Fitting a nanobody to a helix-turn-helix protein

A tryptophan sits on one of the target's helices, right beside an arginine: a broad aromatic ring next to a flexible positive charge. The target is a helix-turn-helix domain-containing protein from Carnobacterium, and our binder is a nanobody. The structures and binding effects we will see may be believable, but all are computed and none is measured.

Here is the target: MQQVAEWKTVKEVAAHFKVSTKTIYRWTNDRNNPLPNDRKDSIIRIDLIEADNWFKNKSLAGGKVNK

Here is the starting nanobody: QVKLEESGGGLVQAGGSLRLSCAASGSLSSFMGVGWFRQAPGKEREFVADIAINIGKTYYADSVKGRFTIYRDNYKNTVYLQMNSLKPEDTAVYYCNAMDIDSLERYWGQGTQVTVSS

A model of the two together, with the target as the first chain:
Amino acid sequence: MQQVAEWKTVKEVAAHFKVSTKTIYRWTNDRNNPLPNDRKDSIIRIDLIEADNWFKNKSLAGGKVNK
Amino acid sequence: QVKLEESGGGLVQAGGSLRLSCAASGSLSSFMGVGWFRQAPGKEREFVADIAINIGKTYYADSVKGRFTIYRDNYKNTVYLQMNSLKPEDTAVYYCNAMDIDSLERYWGQGTQVTVSS
């Protein structure tokens, strides 16, 4: 098989995290630390591996930020 | 406006156990994650454990793996931290933290003291 890993759609990422697509759009638009995404011609693609890392780091980052 | 109330802290001998509770004023499903951080005097606040509410995945600091267990009760809107095999090094104020799933803002409880005597 010659295919490389494919990027996920917003709908697929929403299902993965069990949230609405509206929530995923909000995460991609977060001003300070957005969910990593590739946006081309109004199409958003998200690497699920990066998204899982972002999710974990977002959850764990609270100790020193916003004291 | 989110309110988090910790309870369950206290004085315990080394090797003992405590269960901390973090009761939220609203539904846990409104949070991306709820977890625990701790801060000993003169030290930086450090991560202890977190549970991703909707998917149920748990995360632990290496220093507490195998001794601490985080879990949720969505009926009671409460997250628990079961702390076993406590060591003097676990002595700290423990803070509940929740992150709103949409805004990504963090909310903190006032903290509960855990003191482990040798």

Numbering runs straight along each chain, with no antibody scheme. That pair is the target's Trp27 and Arg26. Each step mutates the binder and compares the result with the parent, the best design so far.

We begin with Tyr59→Ile, Leu104→Ala and Arg106→Gly. On the target, the tyrosine rests against Lys56, the leucine lies among Trp27, Asp30, Trp54 and Lys58, and the arginine hydrogen-bonds to the backbone of Lys58 and Ser59. Predicted affinity falls sharply. The variant has no dependable placement, perhaps because so much side chain disappears at once.

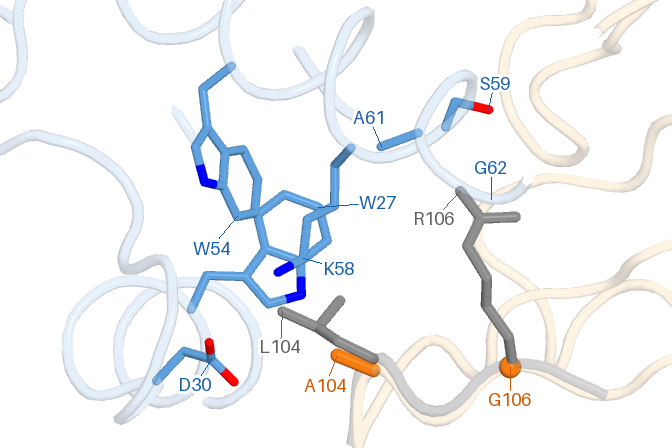
Arg106→Gly and Leu104→Ala, overlaid on the parent's pose, with old side chains gray, new ones orange, and target residues such as Trp27 and Lys58 blue. Only one of the repeated predictions is pictured each time, with dashes for its possible hydrogen bonds; the text goes by what most predictions agree on, which may be fewer bonds.

Next come Ile55→Asn, in CDR2, where isoleucine touches the target's Phe17 and Lys18, and Arg106→Lys, at the CDR3 backbone contact. The pair is predicted to diminish binding greatly. No clear arrangement emerges, but asparagine gives up a greasy surface, and lysine keeps the charge without arginine's spread of hydrogen-bond donors. Either could matter.

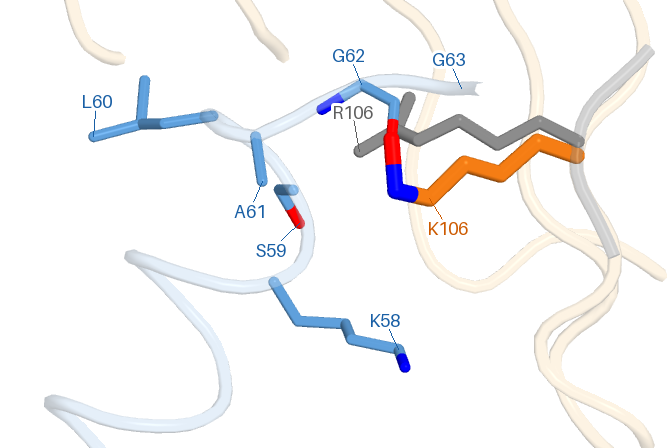
Arg106→Lys beside the target's Lys58 through Gly63.

Now take Asp50→Asn, Asn54→Tyr and Leu104→Tyr. The aspartate hydrogen-bonds to the target's Ser59, the asparagine to its Lys18 backbone, and the leucine meets its tryptophans. Predicted affinity drops a long way. The new rings might crowd the interface, though the structure is too uncertain to tell.

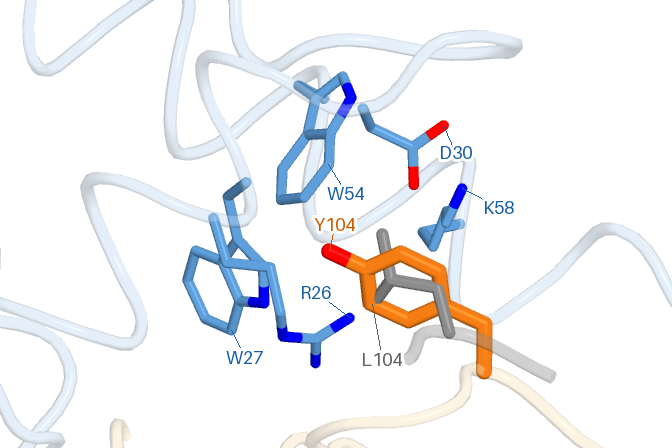
Leu104→Tyr among the target's Trp27, Asp30, Trp54 and Lys58.

The following step pairs Tyr59→Asn with Asp102→Asn. The tyrosine leans on the target's Lys56, while the aspartate hydrogen-bonds to its Thr23 and forms a salt bridge with its Arg26. This is predicted to diminish binding severely, and the complex cannot be modelled reliably. Plausibly, the small neutral amides replace neither the ring's surface nor the charge.

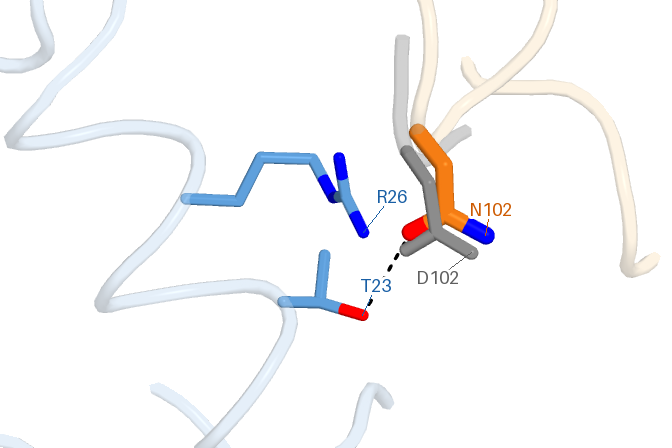
Asp102→Asn near the target's Thr23 and Arg26.

Consider Asp50→Thr and Asp102→Tyr, replacing the partner of the target's Ser59 and the partner of its Thr23 and Arg26. Predicted affinity rises, and this becomes the parent. Thr50 stays against Ser59 without the hydrogen bond. Tyr102 spreads across the target's Lys22, Thr23 and Arg26, and the binder's Ser103 gains a backbone hydrogen bond to Arg26. A ring lying along lysine and arginine side chains may be worth more than the salt bridge, although the two mutations share the credit.

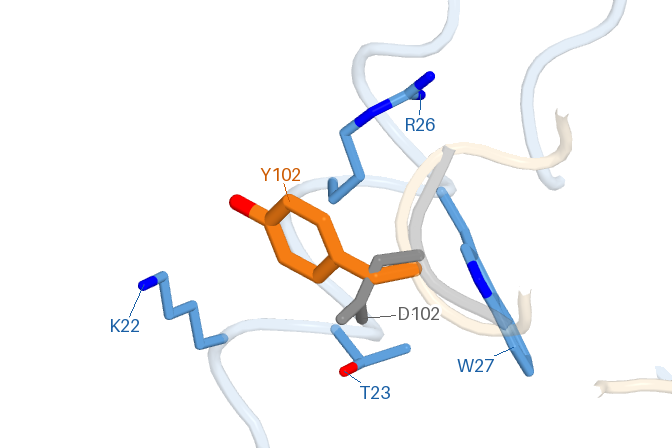
Asp102→Tyr with the target's Lys22, Thr23, Arg26 and Trp27.

From there we try Ile101→Pro, Tyr102→Arg and Tyr107→Asn. The isoleucine touches the target's Val19 and bonds through its backbone to Trp27, Tyr102 covers the patch just described, and Tyr107 has no lasting contact. The result is a steep fall in predicted affinity. Proline keeps the Trp27 bond but loses Val19, and Arg102 only grazes Thr23 and Arg26, possibly repelled by the positive surface.

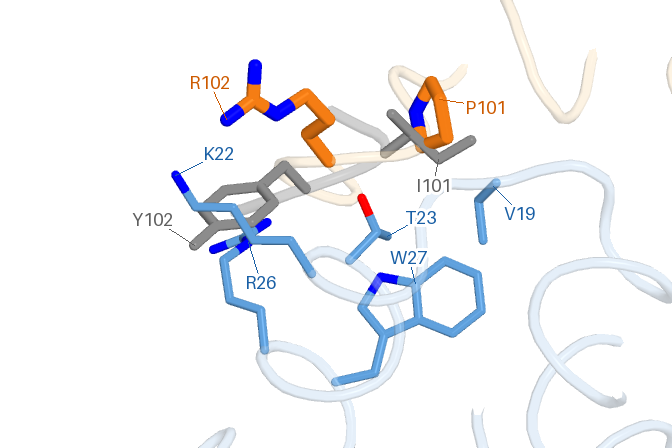
Tyr102→Arg and Ile101→Pro near the target's Val19, Thr23 and Arg26.

Then come Ala52→Met, Tyr102→Asp and Ser103→Thr. The alanine sits against the target's Phe55, the tyrosine spans its Lys22, Thr23 and Arg26, and the serine's backbone bonds to Arg26. Together they are predicted to diminish binding heavily. Met52 still meets Phe55, and Asp102 recovers the salt bridge, but the backbone bond from position 103 goes. Restoring the charge pair apparently does not cover the other changes.

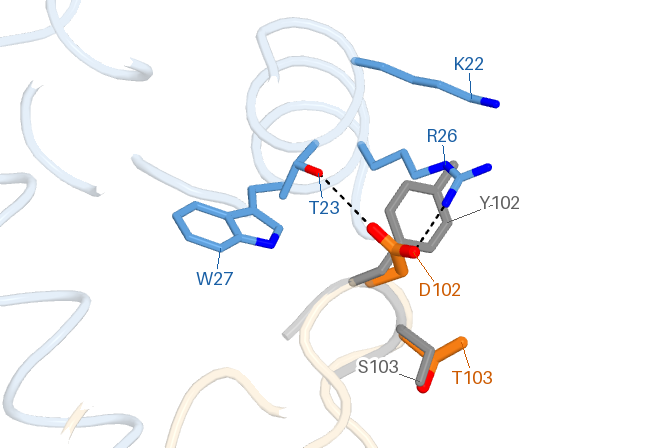
Tyr102→Asp and Ser103→Thr facing the target's Thr23 and Arg26.

A related step is Tyr102→Ala with Ser103→Thr, at the two positions facing the target's Arg26. Predicted affinity falls. Ala102 makes a backbone hydrogen bond to Arg26, while Thr103 merely brushes it and Asp30. The likely cost is the ring's broad coverage, which a methyl group cannot supply.

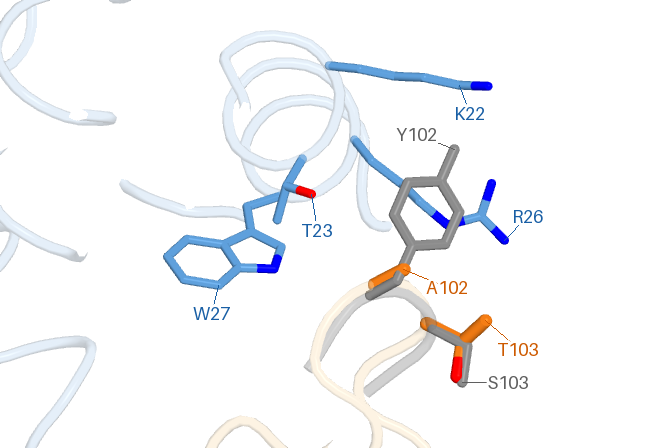
Tyr102→Ala and Ser103→Thr by the target's Lys22, Thr23 and Arg26.

Now Ser103→Thr, at that same backbone contact, comes with Gly33→Leu, where the CDR1 glycine makes no persistent contact. This combination is predicted to boost binding, and we carry both forward. Leu33 reaches the target's Phe55, Lys58 and Ser59, and the binder's Thr50 gains a hydrogen bond to the Ser59 backbone. Leucine probably fills vacant space, though it is not tested alone. Thr103 keeps the Arg26 bond this time, suggesting that Tyr102 helps position the loop.

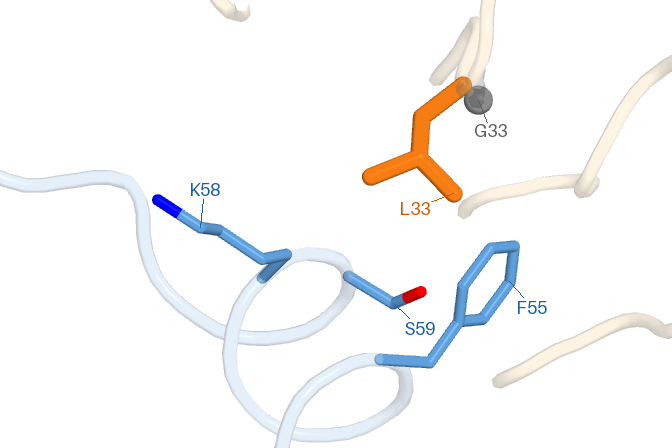
Gly33→Leu beside the target's Phe55, Lys58 and Ser59.

In CDR2 we try Thr50→Ile and Asn54→Ser, whose original side chains hydrogen-bond to the target's backbone at Ser59 and Lys18, respectively. Down goes the predicted affinity. Ile50 touches Ser59 but has no hydroxyl to offer, Ser54 bonds to the target's Phe17 backbone instead, and the binder's Leu33 loses Phe55. Small polar changes may thus disturb the packing nearby.

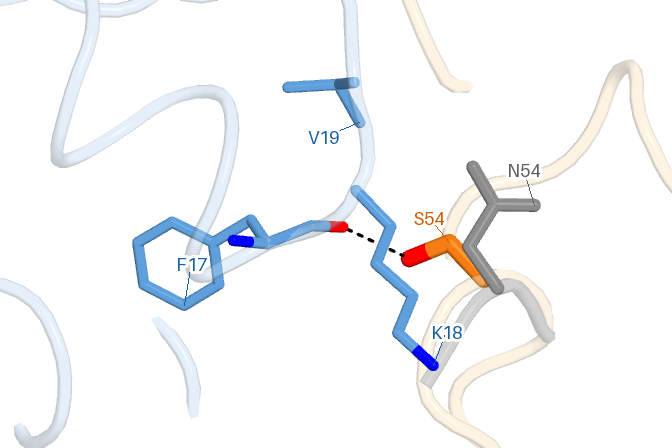
Asn54→Ser near the target's Phe17, Lys18 and Val19.

Back in CDR3, we make Ile101→Tyr and Leu104→Met. The isoleucine contacts the target's Val19 and Trp27, and the leucine its Trp27, Asp30 and Trp54. Predicted affinity plunges, and the nanobody docks differently. Tyr101 now meets the target's Asp38, Lys40, Ile43 and Arg45, and Met104 its Trp7, Lys8 and Arg45. The move suggests that the original site accommodates this pair poorly.

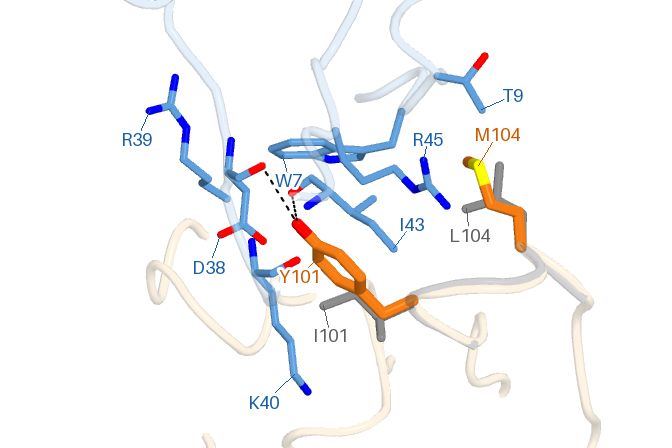
Ile101→Tyr and Leu104→Met, with the parent superimposed on the variant's pose, near the target's Trp7, Asp38, Ile43 and Arg45.

Ala52→Met returns, this time with Ile101→Trp. The alanine adjoins the target's Phe55, and the isoleucine its Val19. These are predicted to diminish binding drastically, leaving no trustworthy model of the complex. Both add bulk, so crowding is a reasonable guess.

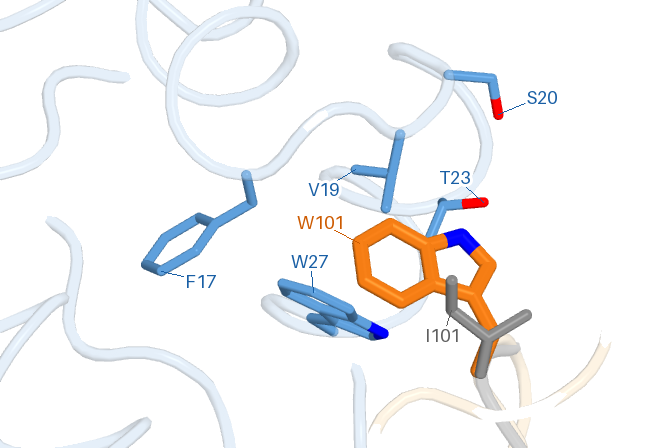
Ile101→Trp, overlaid on the parent's pose, near the target's Phe17, Val19 and Trp27.

Next are Thr50→Val, Tyr102→Ser and Thr103→Ser. The first residue bonds to the target's Ser59 backbone, and the others engage the patch around its Arg26. We see a large fall in predicted affinity. Val50 loses the hydrogen bond, Ser102 bonds to Arg26 but gives up Lys22 and Thr23, and Ser103 only skims Asp30. Again, a small polar group seems a poor substitute for the ring.

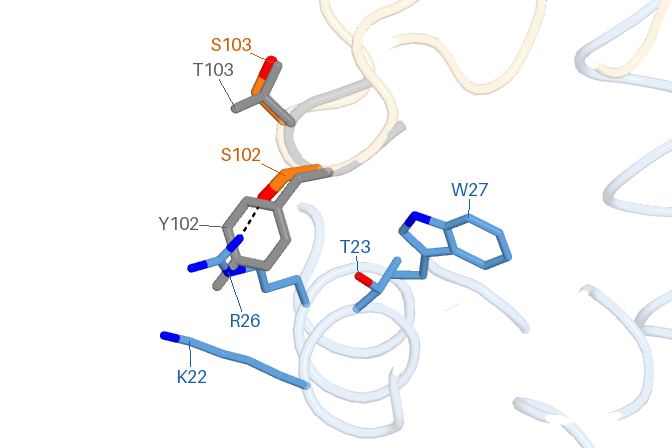
Tyr102→Ser and Thr103→Ser with the target's Lys22, Thr23 and Arg26.

We turn to CDR1 with Met32→Val and Leu33→Asn. The methionine touches the target's Trp27, Trp54, Phe55 and Lys58, and the leucine its Phe55, Lys58 and Ser59. Predicted affinity falls markedly. Val32 retains only Trp27 and Phe55, while Asn33 hydrogen-bonds to Ser59 and leaves Phe55 and Lys58. That bond probably cannot repay the lost hydrophobic cover.

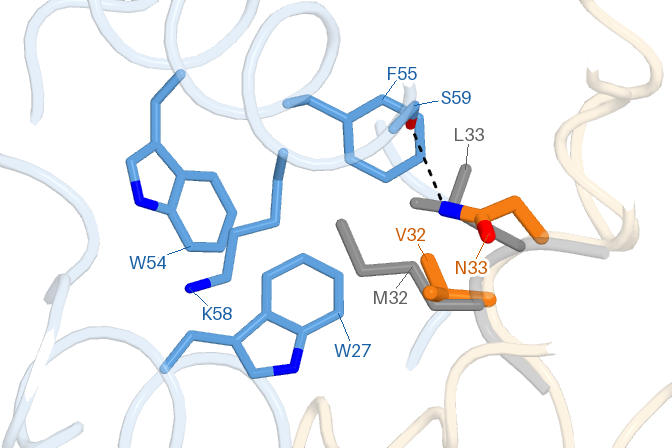
Met32→Val and Leu33→Asn among the target's Trp27, Trp54, Phe55 and Ser59.

Now take Leu33→Trp and Arg106→Glu. The leucine lies against the target's Phe55, Lys58 and Ser59, and in this parent the arginine bonds to the backbone of its Lys58 and Ala61. The step is predicted to diminish binding. Trp33 keeps leucine's partners, but Glu106 just rests on the target's Gly62, and the binder's Thr50 loses its hydrogen bond. Glutamate cannot donate to backbone carbonyls, which may explain the decline despite the target's positive charge.

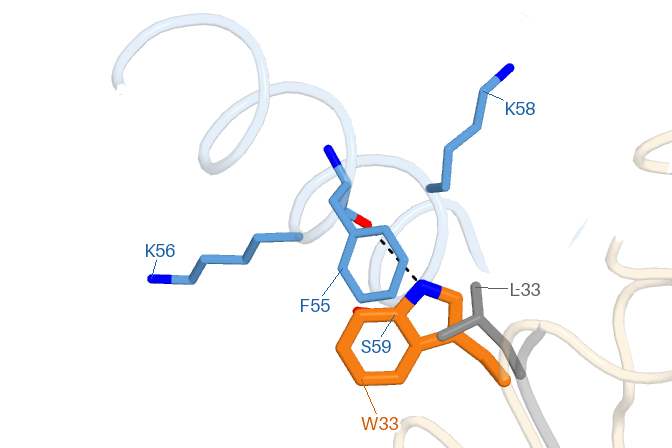
Leu33→Trp near the target's Phe55, Lys56, Lys58 and Ser59.

Then we have Thr103→Asp and Leu104→Asp, at the backbone bond to the target's Arg26 and the contact with its Trp27, Asp30 and Trp54. Predicted affinity sinks far below the parent's. Asp103 hardly reaches Arg26, yet Asp104 forms salt bridges with the target's Arg26 and Lys58 and a hydrogen bond to Trp27. Attractive as those look, stripping water from a charge beside aromatic rings and Asp30 probably costs more than they return.

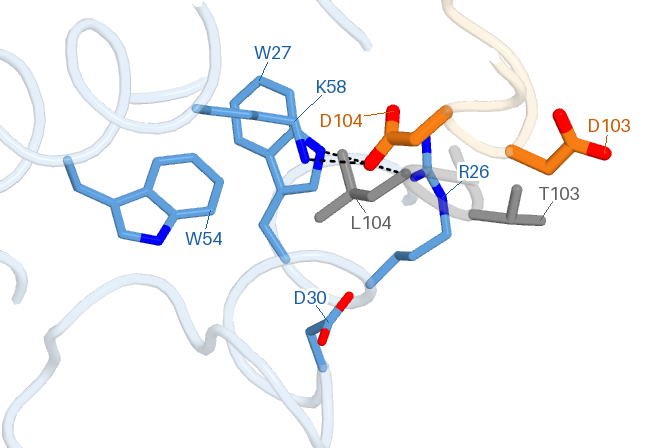
Leu104→Asp and Thr103→Asp with the target's Arg26, Trp27, Asp30 and Lys58.

Another step combines Leu104→Gly with Arg106→Lys. The leucine nestles by the target's tryptophans, and the arginine holds its Lys58 and Ala61 backbone. This is predicted to diminish binding substantially. Gly104 makes no regular contact, and Lys106 only glances off the target's Ala61 and Gly62. It appears that positive charge alone does not reproduce arginine's grip, though the missing leucine confounds the comparison.

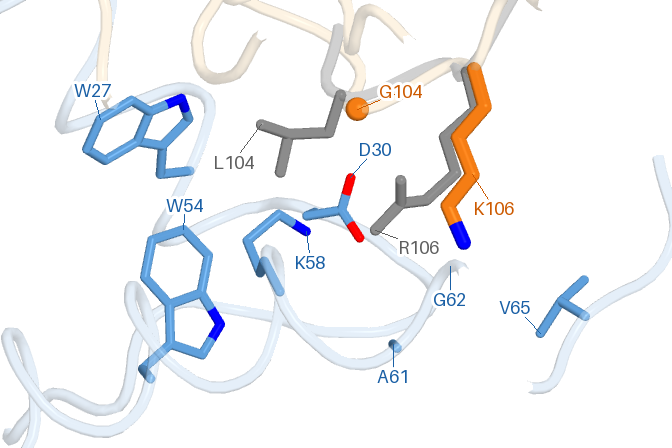
Arg106→Lys and Leu104→Gly near the target's Trp27, Trp54, Lys58 and Ala61.

Consider Met32→Leu, Thr58→Ile and Tyr59→Leu. The methionine meets the target's Trp27, Trp54, Phe55 and Lys58, the threonine has no stable partner, and the tyrosine touches the target's Lys56 and Ser59. Predicted affinity rises, and all three are kept. Leu32 contacts just Trp27 and Phe55, Ile58 stays off the target, Leu59 touches it only lightly, and the binder's Thr50 loses its hydrogen bond. The contacts do not explain this gain: Val32 had the same partners as Leu32 in a variant that fared far worse.

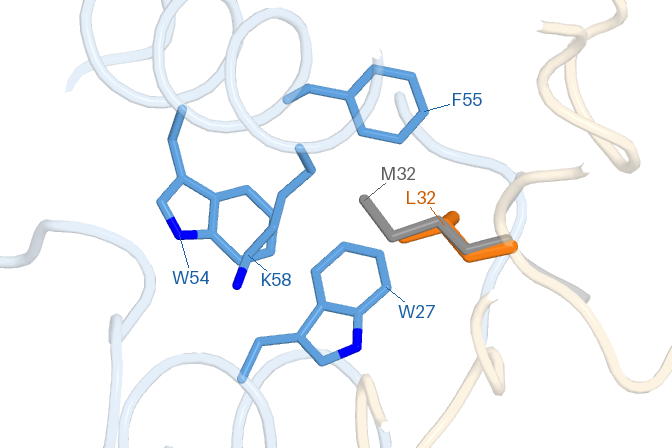
Met32→Leu among the target's Trp27, Trp54, Phe55 and Lys58.

This design is the best overall, with a confidently modelled interface and predicted affinity far above the start. It carries Met32→Leu, Gly33→Leu, Asp50→Thr, Thr58→Ile, Tyr59→Leu, Asp102→Tyr and Ser103→Thr.

Its sequence is: QVKLEESGGGLVQAGGSLRLSCAASGSLSSFLLVGWFRQAPGKEREFVATIAINIGKILYADSVKGRFTIYRDNYKNTVYLQMNSLKPEDTAVYYCNAMDIYTLERYWGQGTQVTVSS

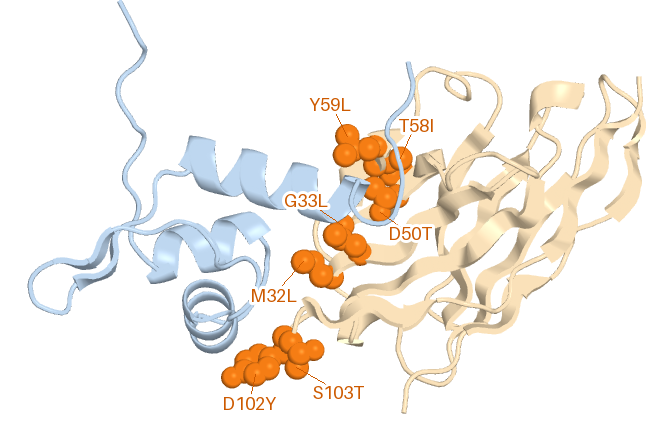
The whole final complex, with the target pale blue, the binder pale orange, and side chains that differ from the start as orange spheres.

So what does this target want? Since mutations always came in groups, these are tendencies. The predictions favor hydrophobic side chains around the target's Trp27, Trp54 and Phe55, supplied by the binder's Leu32, Leu33 and Leu104, with a small Ala52 alongside. They favor isoleucine at binder positions 55 and 101, against the target's Phe17 and Val19 respectively, and tyrosine at 102, across its Lys22, Thr23 and Arg26.

Among polar contacts, they favor the binder's Asn54 and Arg106 bonding to the target's backbone, Thr50 beside its Ser59, and backbone bonds from binder positions 101 and 103 to its Trp27 and Arg26. The nanobody's framework, including Phe37, Arg45, Glu46, Phe47 and Trp108, meets the target from Leu60 to Asn66, though no step tests those residues.

The predictions argue against extra bulk at binder positions 52 and 101, against shrinking or charging Leu104, and against replacing Arg106, even with lysine. And although this site is rich in positive charge, they discourage trading well-fitted aromatic or hydrophobic surface for a salt bridge.